Side-chain changes in a minibinder against a Methanotorris DUF473 protein

The target was a DUF473 domain-containing protein from Methanotorris. Its binding site combined a partly hydrophobic helical surface with neighbouring strands and loops.

Target sequence: MRIIALAGISPHALSELIKNHIKTLNLKSADNLLALKSVDVGDFVFITSVVKDDIIPGTEGIIGRIRKISIIHQKTPPEVSEERECVVGKVQIEMIGFGTCVDIAEMEVLSPLILDVVMKSIY

Starting 65-residue minibinder: MKEFSKEMREILEKLKEGVKKGEVDEKFLERLYEEAKKLSETDQLILSRVVEEILNADPKIFKNN

The two are predicted to dock like this:
Amino acid sequence: MRIIALAGISPHALSELIKNHIKTLNLKSADNLLALKSVDVGDFVFITSVVKDDIIPGTEGIIGRIRKISIIHQKTPPEVSEERECVVGKVQIEMIGFGTCVDIAEMEVLSPLILDVVMKSIY
Amino acid sequence: MKEFSKEMREILEKLKEGVKKGEVDEKFLERLYEEAKKLSETDQLILSRVVEEILNADPKIFKNN
Repeated sequence: MRIIALAGISPHALSELIKNHIKTLNLKSADNLLALKSVDVGDFVFITSVVKDDIIPGTEGIIGRIRKISIIHQKTPPEVSEERECVVGKVQIEMIGFGTCVDIAEMEVLSPLILDVVMKSIY
Repeated sequence: MKEFSKEMREILEKLKEGVKKGEVDEKFLERLYEEAKKLSETDQLILSRVVEEILNADPKIFKNN
């Protein structure tokens, strides 16, 4: 199946998703924010702790279904915080199962990462 | 799967081209952000995050003008 990837997701977040079968991720990277702009509620995603540039055929991850999406603007005055994060993507994921990347369908800078994946198991 | 708006795609393509040519200077960004005023607020914020990551990854881009 051809699927958008959410890359570099913390192992802790993946562990919670596996344990609870549902979790809301807080995404801040440019790559993951661009991915969120390319998906809708009900779409499938491939979720991995492997960073975008390191994903290759054989990379394993979670296949999830999007339940909710929001992109939230958080303004923090520069003088109050050293963090300059003005945007966070929140995505609620329902775990469908485990999958394996079998090919890189599209990989380009400033574009969503699209993979061909096969379902390994359903839980 | 959704596609980006036409305006956002055009802006991202200009940014890609500027990075490839090493032409992402202050004037380039001023023009880019002026064009970006047509975007939704969300897309403007995402573009700012994209530019921030590009500048942090290769600060030497500005030296090649």

The binder's third helix lay against target A30, L33, L34 and K37 and reached the target strand residues I71, H73 and V87. Its first helix met the target loop from E108 to L110, and its N-terminal loop touched target residues including I4, S38, D40 and P112. No affinity was measured, and all structures and outcomes here are predictions. Each design was made from, and compared with, the best so far, called the incumbent.

L12→Y, K16→V and R49→Y together probably impaired binding, according to the prediction. Binder R49 had hydrogen-bonded to the backbone of target K28 and V87, binder K16 had formed a salt bridge with target E108, and binder L12 had only grazed the site. The variant could not be placed reliably. Tyrosine cannot reproduce arginine's fan of hydrogen-bond donors, and valine cannot pair with an acid, so either loss may have mattered.

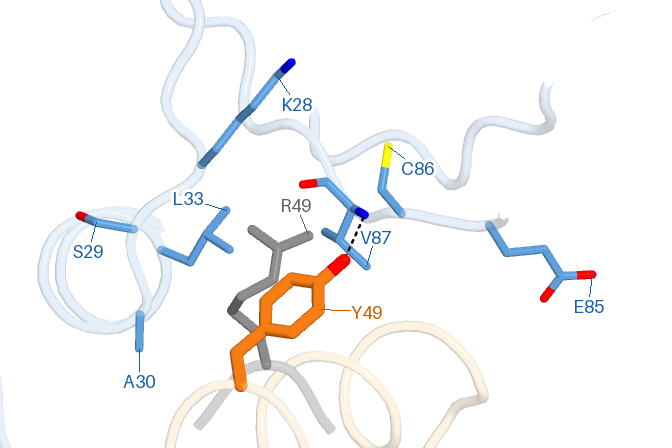
Binder R49→Y beside target K28, A30, L33 and V87, with the old side chain in gray, the new one in orange and target residues in blue. Here and below, any dashes link polar atoms that lie close in one sampled model; only those that persist from model to model count as bonds in the text.

The complex with the K2→Y, R49→M and I54→F variant was predicted to hold together far less tightly than the incumbent's. The changes removed the charge by which binder K2 paired with target D40, took away the donors of binder R49, and enlarged a residue that had brushed target L110. No dependable binding geometry emerged to tell these effects apart.

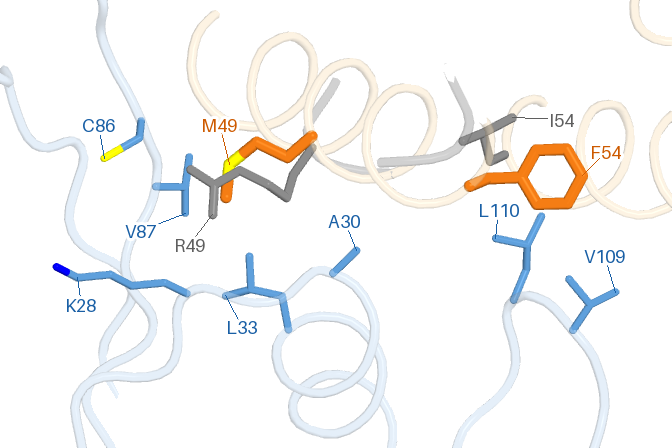
Binder R49→M and I54→F near target K28, A30, V87 and L110.

One would expect the L12→N, L15→V and I46→L variant to bind much more weakly than the incumbent. Binder L15 had rested on target L110, and binder I46 on target L33 and K37. The new arrangement was uncertain, but a polar residue, a shorter one and a differently branched one could each have disturbed hydrophobic packing.

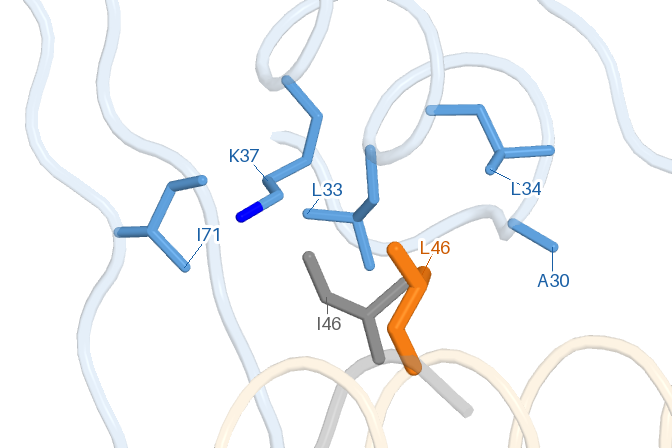
Binder I46→L among target A30, L33, L34, K37 and I71.

K2→D and F4→R left a weaker predicted binder. Binder K2 had paired with target D40 and shared a backbone hydrogen bond with target S38, while binder F4 had nestled against target L34, K37 and P112. Neither replacement kept a lasting contact, and binder M1 came away from target I4 and I114. Like charges, aspartate near target D40 and arginine near target K37, plausibly helped dislodge the loop.

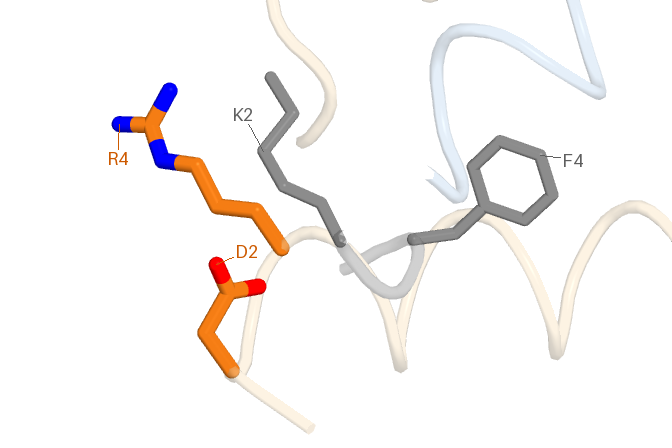
Binder K2→D and F4→R, with the old binder overlaid on the new pose and no target residue near enough to draw.

M8→F with L55→I probably improved binding, as modelled. Binder M8, in the first helix, had made no persistent contact, whereas F8 lay against target L34 and K37. Position 55 stayed off the interface, and the salt bridge from binder K16 to target E108 was lost. A ring covering the leucine and the lysine's hydrocarbon stem was the likelier source of the gain, although neither change was tested alone. Both were carried forward.

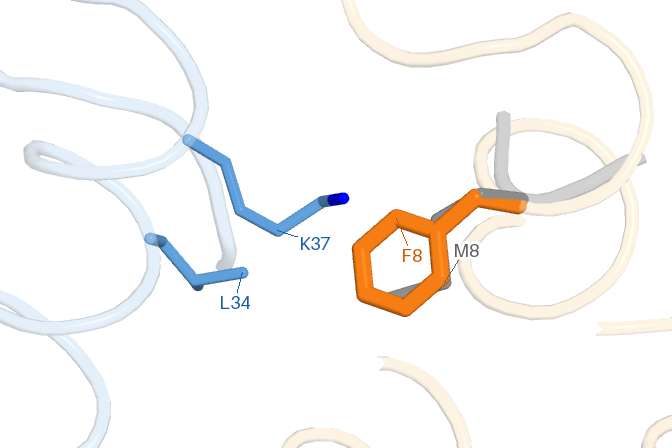
Binder M8→F beside target L34 and K37.

The complex with the V19→I, E41→K and I54→T variant was computed to be tighter than the incumbent's. Binder E41, in the third helix, had only skimmed target H73, while K41 leaned on it and formed a salt bridge with target E85. Binder residue 19 stayed out of contact, T54 touched target L110 more lightly than isoleucine had, and binder K16 regained its pairing with target E108. The charge reversal may have helped, but it was not isolated. All three changes entered the incumbent.

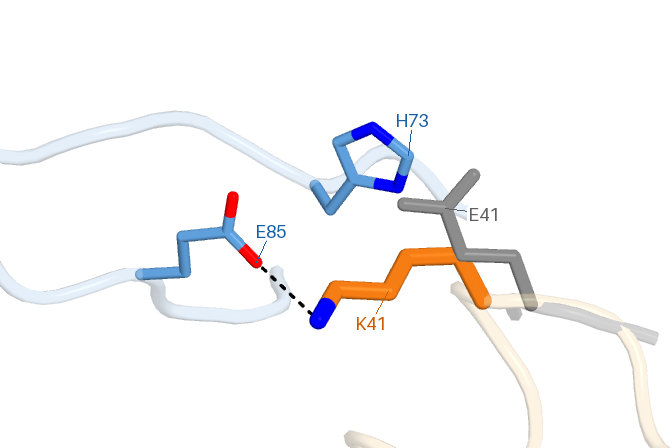
Binder E41→K beside target H73 and E85.

The R49→M and E53→L variant would be expected to bind far more weakly than the incumbent. Binder R49 and E53 had hydrogen-bonded to the backbone of target K28 and A30, respectively. M49 instead lay on target L33, C86 and V87, and L53 on target K28, S29 and A30, while binder K41 lost its salt bridge. Nonpolar contact apparently could not substitute for polar partners to this stretch of backbone.

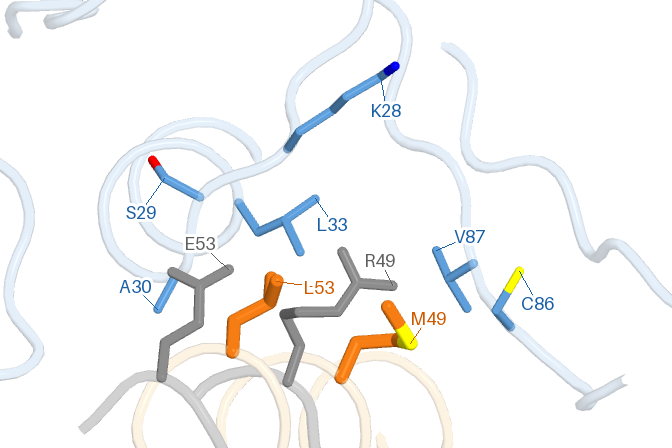
Binder R49→M and E53→L near target K28, S29, A30, L33, C86 and V87.

F4→E and L15→E left a much weaker binder in the prediction. Binder E4 kept none of the phenylalanine's contacts with target L34, K37 and P112, and binder M1 lost its hold on target I4. Binder E15 still met target L110, but set a charge against a nonpolar side chain. Both changes probably put carboxylates where hydrocarbon was better suited.

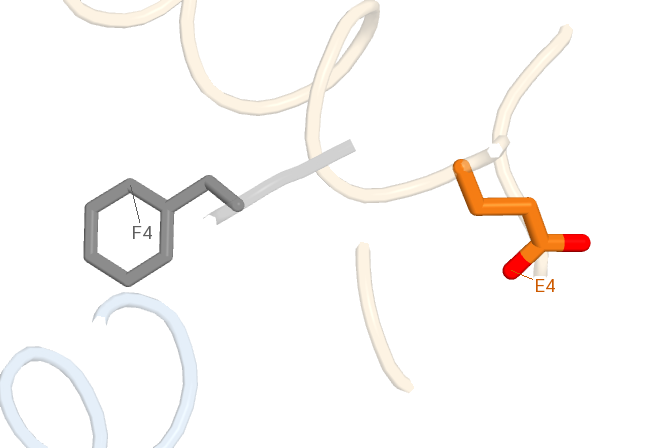
Binder F4→E, with the old binder superposed on the new pose and no target residue within drawing range.

I46→D with E53→I probably impaired binding, as computed. Binder I46 had touched target L33, K37, I71 and V87, whereas D46 formed a salt bridge with target K37 and a hydrogen bond with target H73. Binder I53 stayed against target S29 and A30 without the glutamate's hydrogen bond, and binder K41 parted from target E85. The new polar contacts seemingly did not repay these losses.

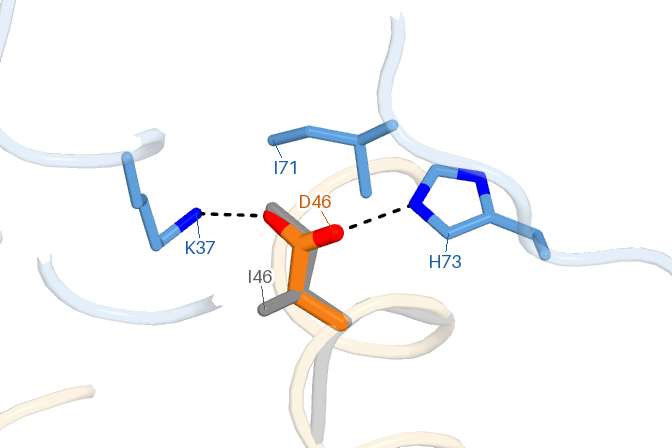
Binder I46→D near target K37, I71 and H73, with the old binder overlaid on the new pose.

The complex with the K6→P and E53→D variant was predicted to be tighter than the incumbent's. Binder D53 kept the hydrogen bond to the backbone of target A30 using a shorter side chain, and position 6 remained out of contact. Binder T42 gained a hydrogen bond to target H73, and binder R49 reached target L33, though some contacts elsewhere lapsed. Aspartate has less flexibility to lose on binding, and proline may have steadied the start of the first helix, so either could have contributed. Both were kept.

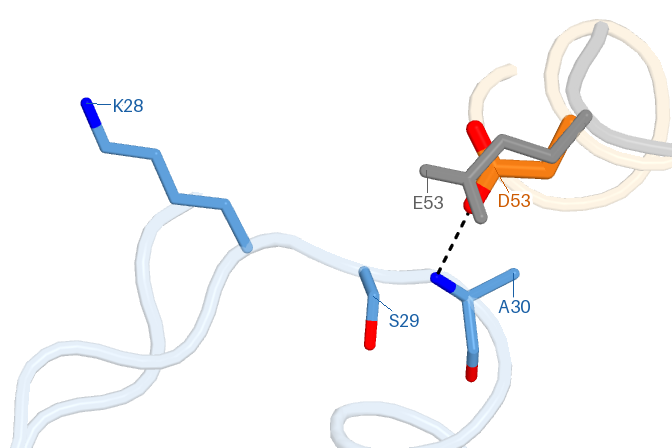
Binder E53→D beside target K28, S29 and A30.

One would expect the F4→Y and I61→A variant to bind more weakly than the incumbent. Binder Y4 retained the ring's contacts and added a hydrogen bond to the backbone of target L34, but binder M1 slipped from target R2 and I3. Loop position 61 had no lasting contact in either form. The hydroxyl may have shifted the N-terminal loop, although an indirect effect of A61 remained possible.

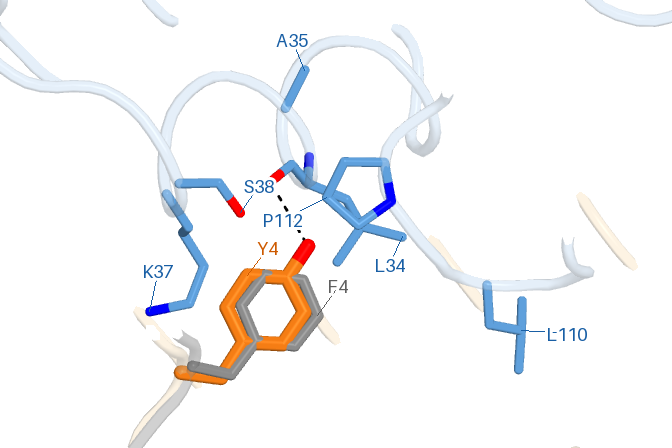
Binder F4→Y among target L34, K37, S38 and P112.

S5→T and E26→K left an about equally good predicted binder, and the incumbent stood. Neither position, one in the N-terminal loop and one in the second helix, engaged the target before or after. Binder M1 lost contact with target I3 at no evident cost.

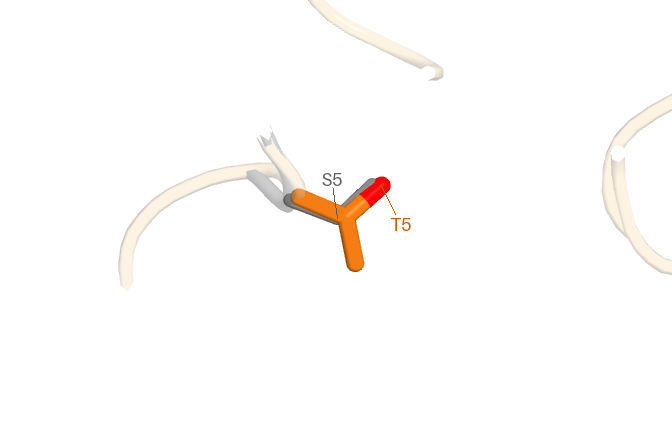
Binder S5→T, with no target residue close enough to show.

L15→I with K41→T probably made little difference to modelled binding, and neither was adopted. Binder I15 covered target L110 as leucine had, and binder V50 now reached it too. Binder T41 stayed on target H73 but lacked the salt bridge to target E85. That bridge was therefore either dispensable or offset by the altered packing.

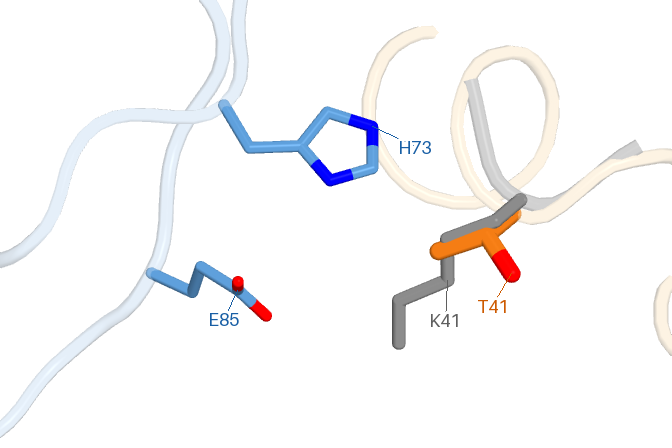
Binder K41→T beside target H73 and E85.

The complex with the F8→W, D43→E and I46→V variant was computed to be far looser than the incumbent's. All three original binder residues had contacted target K37, D43 through a salt bridge, and F8 had also covered target L34. No trustworthy placement was found for the variant. Each change preserved chemical class but altered size, suggesting a close steric fit around this lysine.

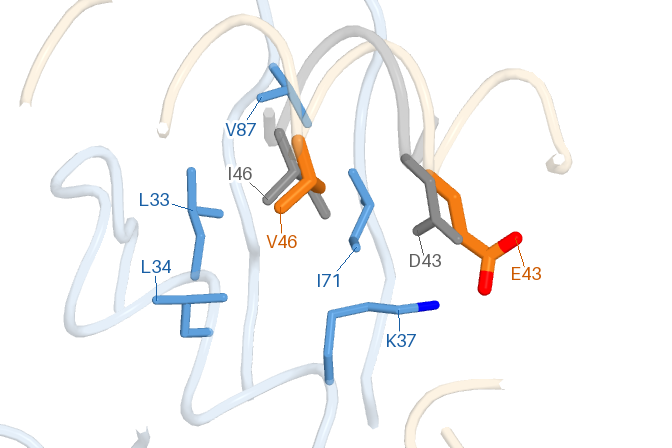
Binder I46→V and D43→E near target L33, L34, K37, I71 and V87.

The I46→F and D53→K variant would be expected to bind much more weakly than the incumbent. Binder I46 had lain against target K37, and binder D53 had accepted a hydrogen bond from the backbone of target A30. The variant's position was unresolved, but phenylalanine may have been too bulky, and a lysine side chain cannot accept that bond.

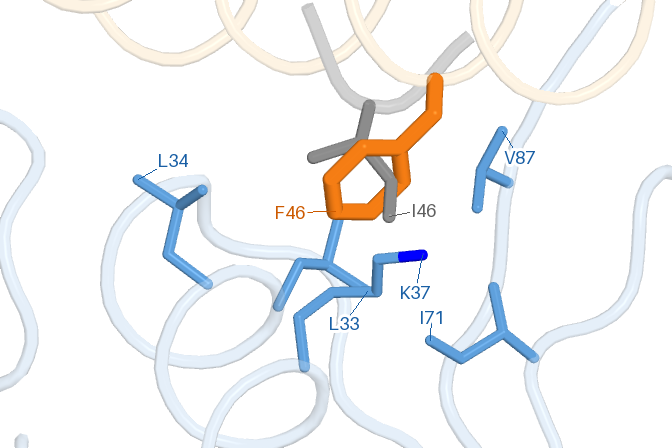
Binder I46→F among target L33, L34, K37, I71 and V87.

M1→N and L45→H left a far weaker predicted binder. Binder M1 had spread across target R2, I3, I4 and I114, whereas N1 merely brushed target S38. Binder H45 kept leucine's contacts with target H73 and E85 but lost target V87, and binder K41 disengaged. Replacing hydrophobic side chains with polar ones probably cost packing against the target's strands.

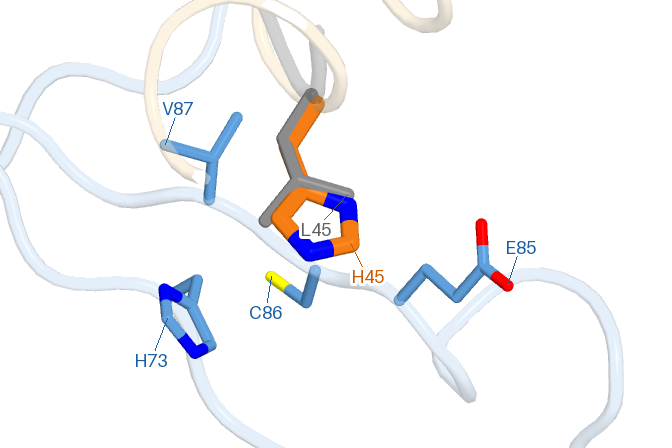
Binder L45→H beside target H73, E85, C86 and V87.

E30→D with N56→R probably made no real difference to predicted binding, and the incumbent was retained. These positions, in the binder's second and third helices, had no sustained target contact before or after, consistent with their tolerance.

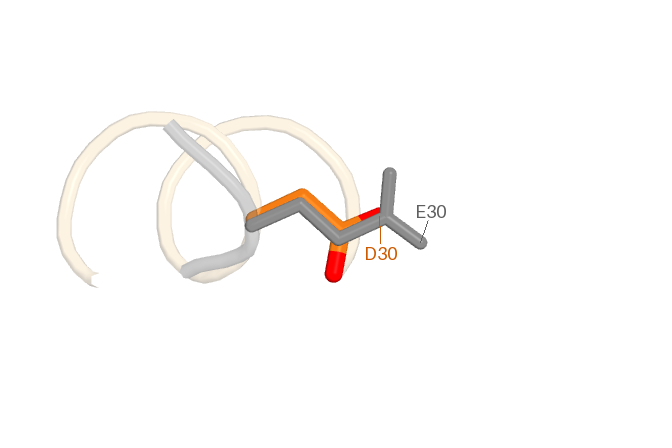
Binder E30→D, with no target residue near enough to appear.

The best design overall carried K6→P, M8→F, V19→I, E41→K, E53→D, I54→T and L55→I. It was predicted to bind far better than the starting design, with a confidently modelled interface.

Final sequence: MKEFSPEFREILEKLKEGIKKGEVDEKFLERLYEEAKKLSKTDQLILSRVVEDTINADPKIFKNN

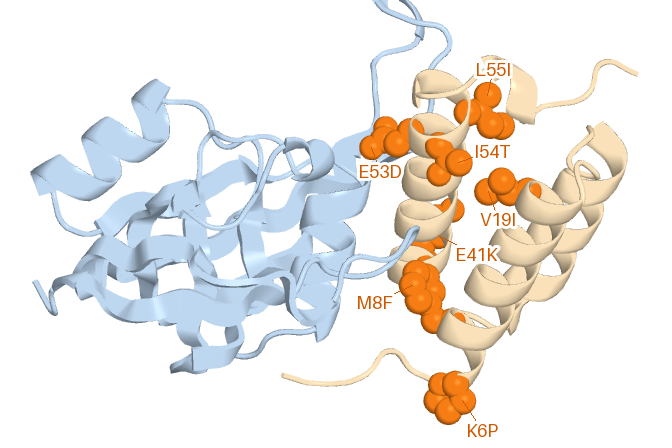
The final complex, with the target in pale blue, the binder in pale orange and side chains that differ from the start as orange spheres.

Because every design combined changes, preferences at single positions remained inferences. The predictions favored hydrophobic binder side chains across the site: M1 on the strand surface around target I4 and I114, phenylalanines at 4 and 8 over target L34 and K37, leucine or isoleucine at 15 on target L110, L45 on target V87, and I46 against target K37. Among polar binder residues, they favored K2 opposite target D40, D43 opposite target K37, arginine at 49, and an acid at 53 to accept a hydrogen bond from the backbone of target A30. Either lysine or threonine served at binder position 41, near target H73 and E85.

The predictions disfavored designs that put charged or polar groups in the hydrophobic positions, replaced binder K2, I46 or R49, removed the acid at 53, or resized the residues around target K37. An added hydrogen bond or salt bridge was no guarantee of better predicted binding when existing packing was lost with it.